# Mutating a minibinder against a PadR family regulator

The target is a PadR family transcriptional regulator from Acidobacteriota.

Target sequence: MTSLPDTVTREILLSFWKVHILHHAEERVIYGQWIANELRRHGYNISPGTLYPLLKRMELNGWLKCSQSPRAGAHARKEYRLTKEGARILTLIRAQVEQLYREVVEEVRDYRRRASPTR

Starting binder: QSIPERALRAILSGEGSDEEIVRELEEMERQSESPRIRRMLREFIEDIRNGLVTRAEQLVELMLIIPLAMLE

Co-folded model of the target and the binder:
Amino acid sequence: MTSLPDTVTREILLSFWKVHILHHAEERVIYGQWIANELRRHGYNISPGTLYPLLKRMELNGWLKCSQSPRAGAHARKEYRLTKEGARILTLIRAQVEQLYREVVEEVRDYRRRASPTR
Amino acid sequence: QSIPERALRAILSGEGSDEEIVRELEEMERQSESPRIRRMLREFIEDIRNGLVTRAEQLVELMLIIPLAMLE
């Protein structure tokens, strides 16, 4: 049975993985093995049993569009591209995360430093 | 487990020490190539060491730093 911290950490990571997928899809066509390797480069080990349902959910939400690559031997693969709605979502996420960091981290830190006269 | 994952778990478990959390954040800092992310982590570590942030505040800050790093 998964512990409560493990469960919460996994849910947080799923959100971060979606953001990362949108980020790379803005720049290029992506596919499952590529994004699994990219997440691994950032230190995240995502299983295929988690990754592929996540991509499917993002497609169903309208953030990614799926197509099949041209046949190359026996293995066509699903490719994903960012949609207009996905691009809108990514732009919003960037702006909100930046603003939240400014408001809840930087401004709070600045306030504390002004309230601490020991410098 | 990844370094950001270990840091999150240490904060969320309620049983992690400040030193354990700081060690994970220091490793995140060493691995980052972004001067901005490195500065964010350095200031975060300083606040923990100075006793200026609760575990709840630490969670919020880390949950913001990770996606900012992933968007660079």

Every structure and every effect on binding here comes from a computational prediction, not a measurement.

Round 1. When you put p.Leu52Glu and p.Glu72Gln into the binder, predicted affinity rises. Loop residue 52 trades a backbone hydrogen bond to the target's Arg112 for a salt bridge with Arg119. At the binder's tip, Glu72 only grazes the target's His23, whereas Gln72 hydrogen-bonds to it through the backbone. Either change could help, and both are carried forward in the new parent.

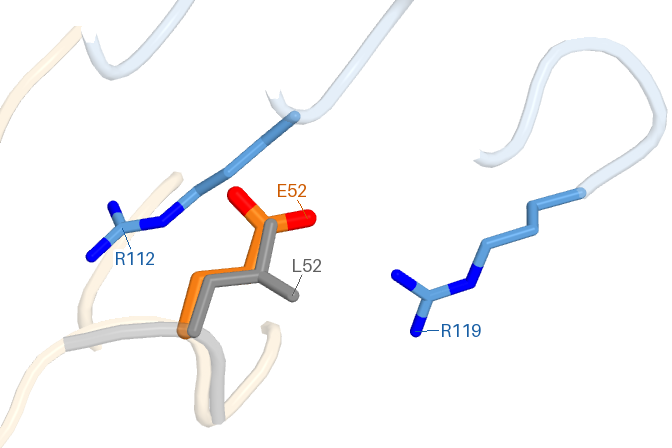
The p.Leu52Glu site with target Arg112 and Arg119, showing the old side chain in gray, the new one in orange and target residues in blue. Only one of the repeated predictions is pictured each time, with dashes for its possible hydrogen bonds; a bond that most other predictions lack is treated as absent in the text.

Round 2. The predicted affinity of the p.Phe44Ser and p.Leu68Glu variant comes out far behind the parent's, which stays. No reliable pose emerges. In the parent, Leu68 in helix 4 lies against the target's Val97, Glu98 and Tyr101, so a glutamate might be repelled by Glu98. The binder's Phe44 hardly reaches the target but could support the fold.

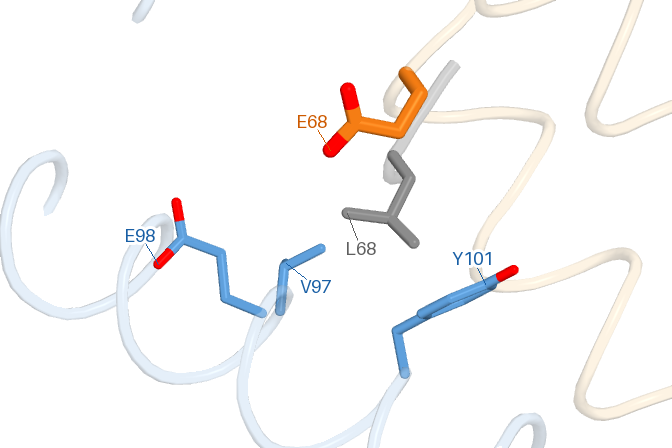
The p.Leu68Glu site with target Val97, Glu98 and Tyr101.

Round 3. After p.Asp47Met and p.Met63Tyr, predicted affinity is much lower, so both are dropped. Again the pose is uncertain. Methionine cannot keep Asp47's salt bridge with the target's Arg109, and a rigid tyrosine may not fit where Met63 meets the target's Ile12 and Phe16.

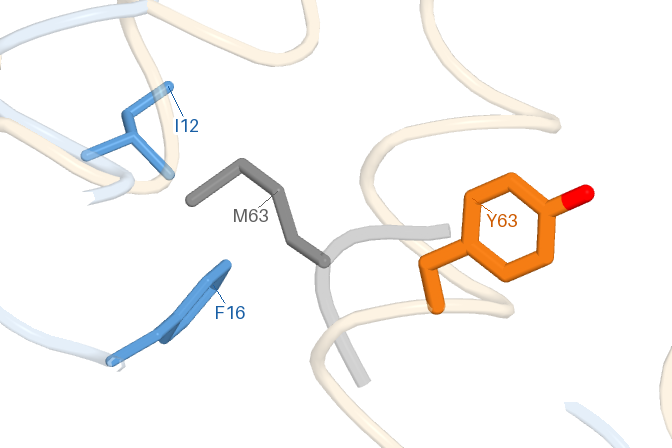
The p.Met63Tyr variant laid onto the earlier pose, with target Ile12 and Phe16.

Round 4. For p.Leu12Ile with p.Pro67Phe, the computed call is a large improvement, making this the parent. Proline touches the target's Phe16 and Val97, and phenylalanine adds Ser15 and Val19. The ring plausibly fills a mostly nonpolar hollow, while removing proline may steady helix 4. In helix 1, the binder's Ile12 keeps the target's Pro5 and Val8 and adds Thr9, and its Leu8 moves from Thr9 to Phe16. Neither mutation can take sole credit.

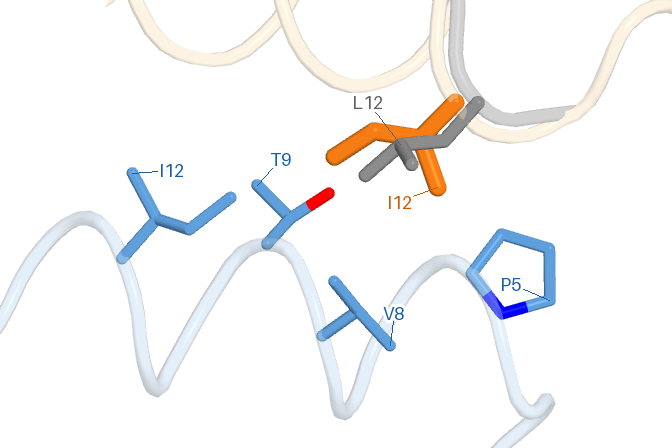
The p.Leu12Ile site with target Pro5, Val8, Thr9 and Ile12.

Round 5. Built from this parent, the p.Leu8Met and p.Leu68Ile variant is predicted to be neither stronger nor weaker, and is set aside. Met8 reaches the target's Ile12 and Leu13 as well as Phe16, while Ile68 keeps leucine's partners. Both sites seem to accept a similar nonpolar side chain, and the extra contacts bring no evident gain.

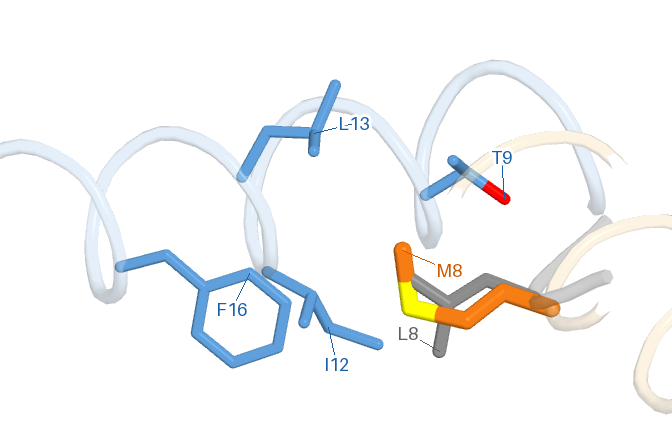
The p.Leu8Met site with target Thr9, Ile12, Leu13 and Phe16.

Round 6. With p.Glu43Asp and p.Leu71Arg, modelled binding suffers badly, and the parent stands. Leu71, at the end of helix 4, nestles against the target's Val19, Arg94 and Val97. Arginine keeps only Arg94, bringing two positive charges together, which is a likely cost. Residue 43 in helix 3 switches its salt bridge from the target's Arg113 to Arg109, and the whole pose shifts.

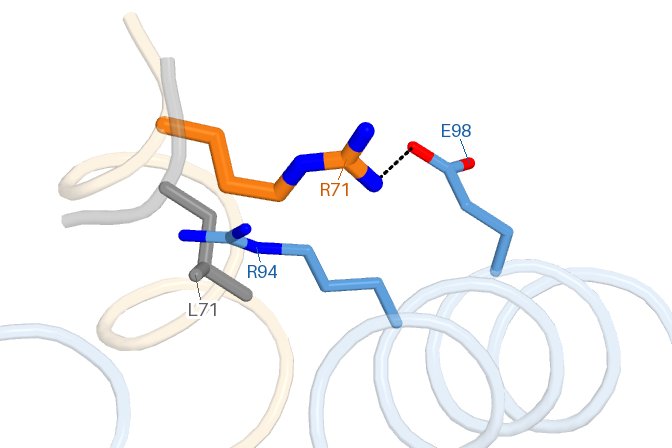
The p.Leu71Arg site with target Arg94 and Glu98, the old binder laid onto the new pose.

Round 7. Put p.Leu8Arg and p.Leu71Tyr into the binder and predicted affinity falls steeply, so neither is kept. The pose shifts, with Arg8 leaving the target's Phe16 to hydrogen-bond to the backbone of His42. Tyr71 touches the target's His23 and Arg94 but loses both valines. Giving up nonpolar packing at two sites may outweigh the new hydrogen bond.

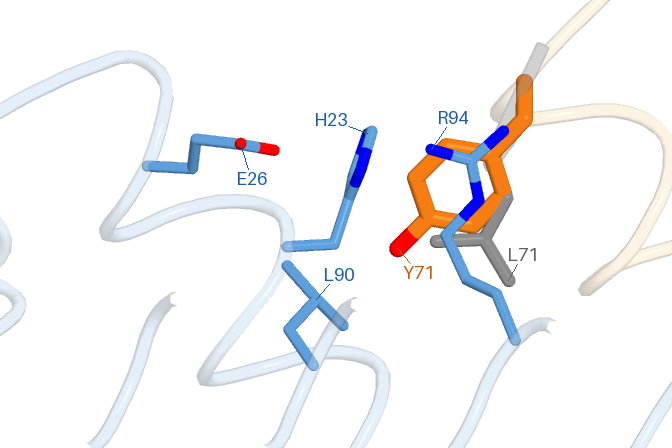
The p.Leu71Tyr site with target His23, Glu26, Leu90 and Arg94, the old binder laid onto the new pose.

Round 8. The p.Glu46Gln and p.Phe67Tyr variant comes out even in predicted affinity, leaving the parent in place. Tyr67 preserves the ring's packing and adds a hydrogen bond to the target's Ser15, perhaps only repaying the cost of taking its hydroxyl out of water. Residue 46 merely brushes the target's Arg113 in either form.

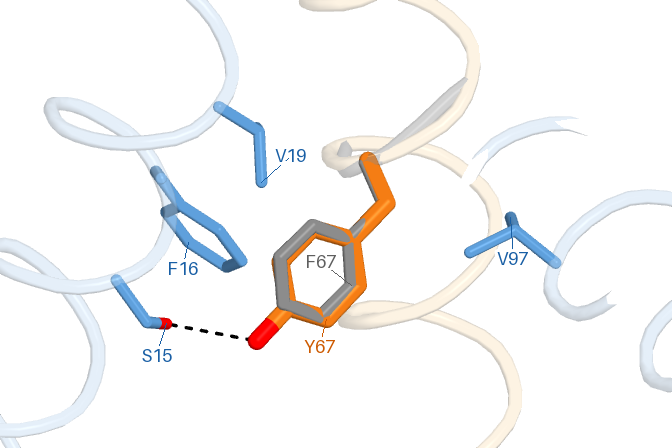
The p.Phe67Tyr site with target Ser15, Phe16, Val19 and Val97.

Round 9. After p.Leu8His and p.Glu43Gln, computed affinity is far lower, and both are discarded. His8 sits on the target's Tyr44 instead of Phe16 in a shifted pose, again suggesting that this position prefers a nonpolar residue. Gln43 hydrogen-bonds to the target's Arg109, but without a charge it forfeits the salt bridge to Arg113, which could also matter.

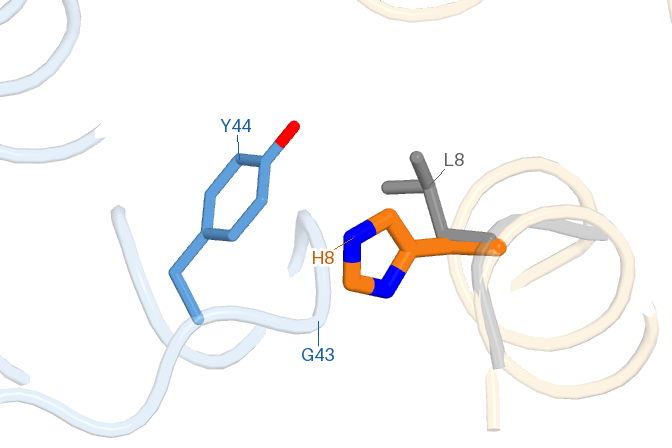
The p.Leu8His site with target Gly43 and Tyr44, the old binder laid onto the new pose.

Round 10. For p.Glu5Arg with p.Glu46Thr, the predicted result is essentially unchanged, so the parent remains. Arg5 leans on the target's Leu13 just as glutamate does, suggesting that the side chain's carbon stem matters more than its charge. Thr46 has no consistent target contact, but Glu46 has little to lose.

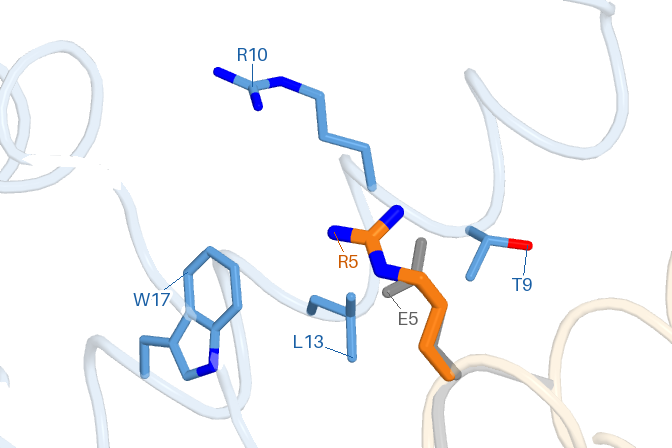
The p.Glu5Arg site with target Thr9, Arg10, Leu13 and Trp17.

Round 11. The p.Val53Ile and p.Leu68Lys variant is modelled as about as strong a binder as the parent, and is not adopted. Lys68 still lies along the target's Val97 and Tyr101 and forms a salt bridge with Glu98. Its long stem can apparently stand in for leucine, and its charge suits a neighbor that might have repelled glutamate in round 2. Loop residue 53 stays marginal, skimming the target's Arg112.

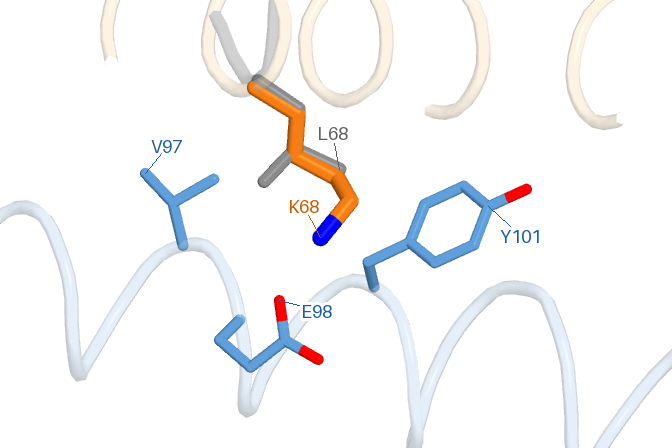
The p.Leu68Lys site with target Val97, Glu98 and Tyr101.

Round 12. As for p.Ile66Val and p.Met70Leu, predicted binding is about the same, and the parent carries on. Val66 still touches the target's Phe16. Leu70 retains methionine's contacts with the target's His20, His42 and Tyr44, including the backbone hydrogen bond to His20, and adds Phe16 and Val19. These conservative swaps seem to cover the surface equally well.

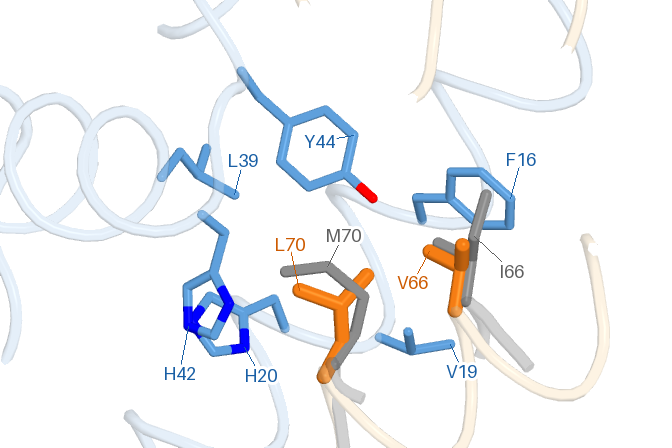
The p.Met70Leu and p.Ile66Val sites with target Phe16, Val19, His20, Leu39, His42 and Tyr44.

Round 13. When p.Pro4Leu and p.Met70Thr go in, expected affinity falls sharply, and they are dropped. Thr70 touches the target's Val19 and His20 but loses His42, Tyr44 and the backbone hydrogen bond, so it may be too short. Leu4 extends from the target's Tyr44 to Leu13 and Phe16, while the binder's Leu8 loses Phe16, so either mutation could be responsible.

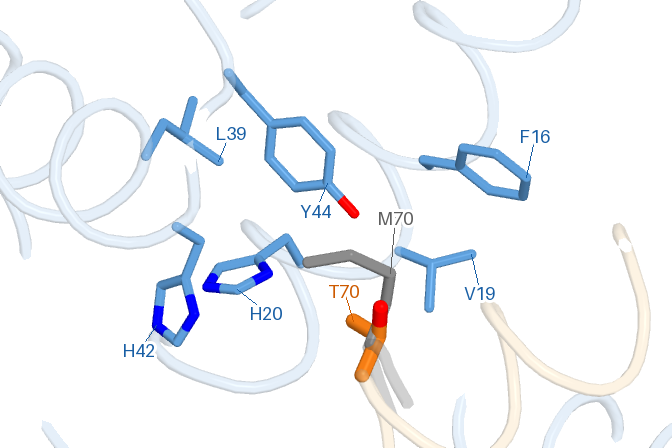
The p.Met70Thr site with target Phe16, Val19, His20, Leu39, His42 and Tyr44.

Round 14. Set against the parent, the p.Ser2Val and p.Met63Ile variant comes out level in computed affinity and is not kept. Ile63 holds on to the target's Ile12 and Phe16. Where Ser2 makes only glancing contact, Val2 settles against the target's His42 and Gly43, and its neighbors hydrogen-bond to His42. The binder's Pro4 and Met70 lose the target's Tyr44, however, possibly cancelling that gain.

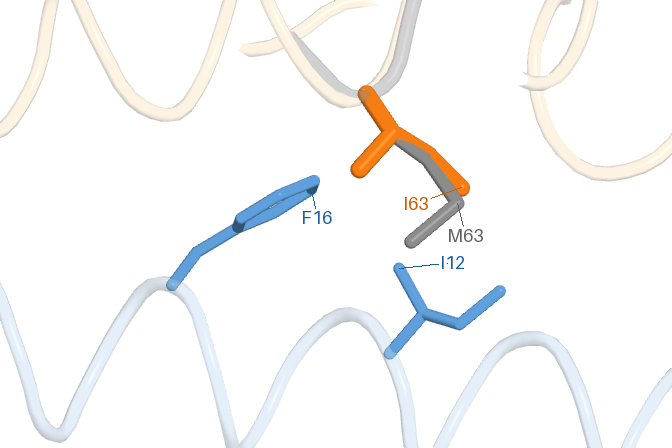
The p.Met63Ile site with target Ile12 and Phe16.

Round 15. After p.Ile12Leu and p.Leu71Phe, predicted affinity is much lower, so the parent stays. The binder's Leu12 touches the same target residues as isoleucine, so its contacts explain little. Phe71 keeps the target's Val19 and Arg94 but loses Val97 and the backbone hydrogen bond to His23, while Met70 loses its bond to His20. A ring may be too bulky to let the helix end seat properly.

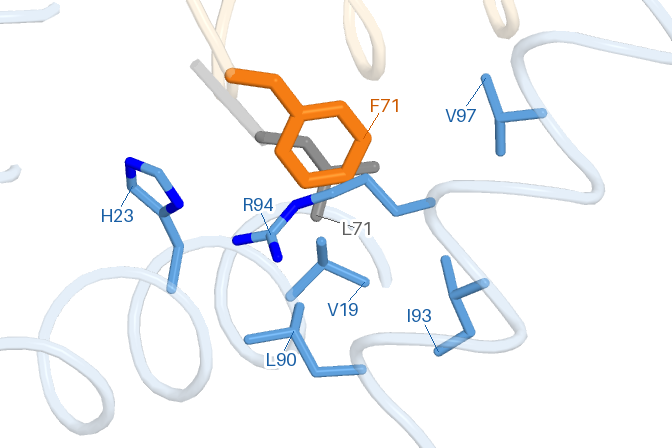
The p.Leu71Phe site with target Val19, His23, Leu90, Ile93, Arg94 and Val97.

Round 16. For p.Glu52Leu with p.Phe67Arg, the computed call is greatly weakened binding, and neither is retained. Arg67 hydrogen-bonds to the target's Ser15 and touches Phe16 and Val97, but loses Val19. Since tyrosine makes a hydrogen bond there without apparent harm, the likelier problem is replacing a ring with a charge in nonpolar surroundings. Leu52 regains the backbone hydrogen bond to the target's Arg112, which Glu52 only skims in this parent.

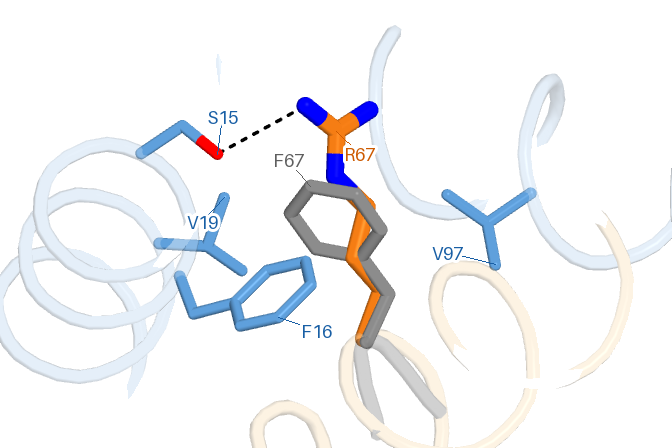
The p.Phe67Arg site with target Ser15, Phe16, Val19 and Val97.

The best design is the round 4 parent, carrying p.Leu12Ile, p.Leu52Glu, p.Pro67Phe and p.Glu72Gln. It is predicted to bind far better than the starting design, with a confidently modelled interface.

Final binder: QSIPERALRAIISGEGSDEEIVRELEEMERQSESPRIRRMLREFIEDIRNGEVTRAEQLVELMLIIFLAMLQ

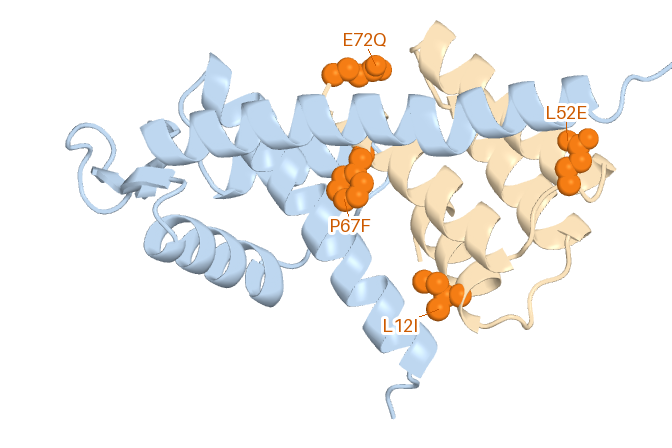
The whole final complex, with the target in pale blue, the binder in pale orange and side chains that differ from the start as orange spheres.

So what does this target want? The mutations all come in pairs, so single-position lessons are inferences. The predictions favor a largely nonpolar helix 4 laid across the target's Phe16, Val19, Val97 and Tyr101. On the binder, that means phenylalanine or tyrosine at 67, leucine at 71, methionine or leucine at 70, and methionine or isoleucine at 63. Position 68 accepts leucine, isoleucine or lysine, next to the unvaried Leu64.

In helix 1, they favor leucine or methionine at 8 and isoleucine at 12. In helix 3, they favor keeping Glu43 and Asp47 facing the target's Arg113 and Arg109. Binder positions 2, 5, 46 and 53 look permissive.

The changes to avoid, each seen in a variant predicted to be much weaker, are arginine or histidine at 8, tyrosine at 63, arginine at 67, glutamate at 68, threonine at 70, and arginine or an aromatic ring at 71.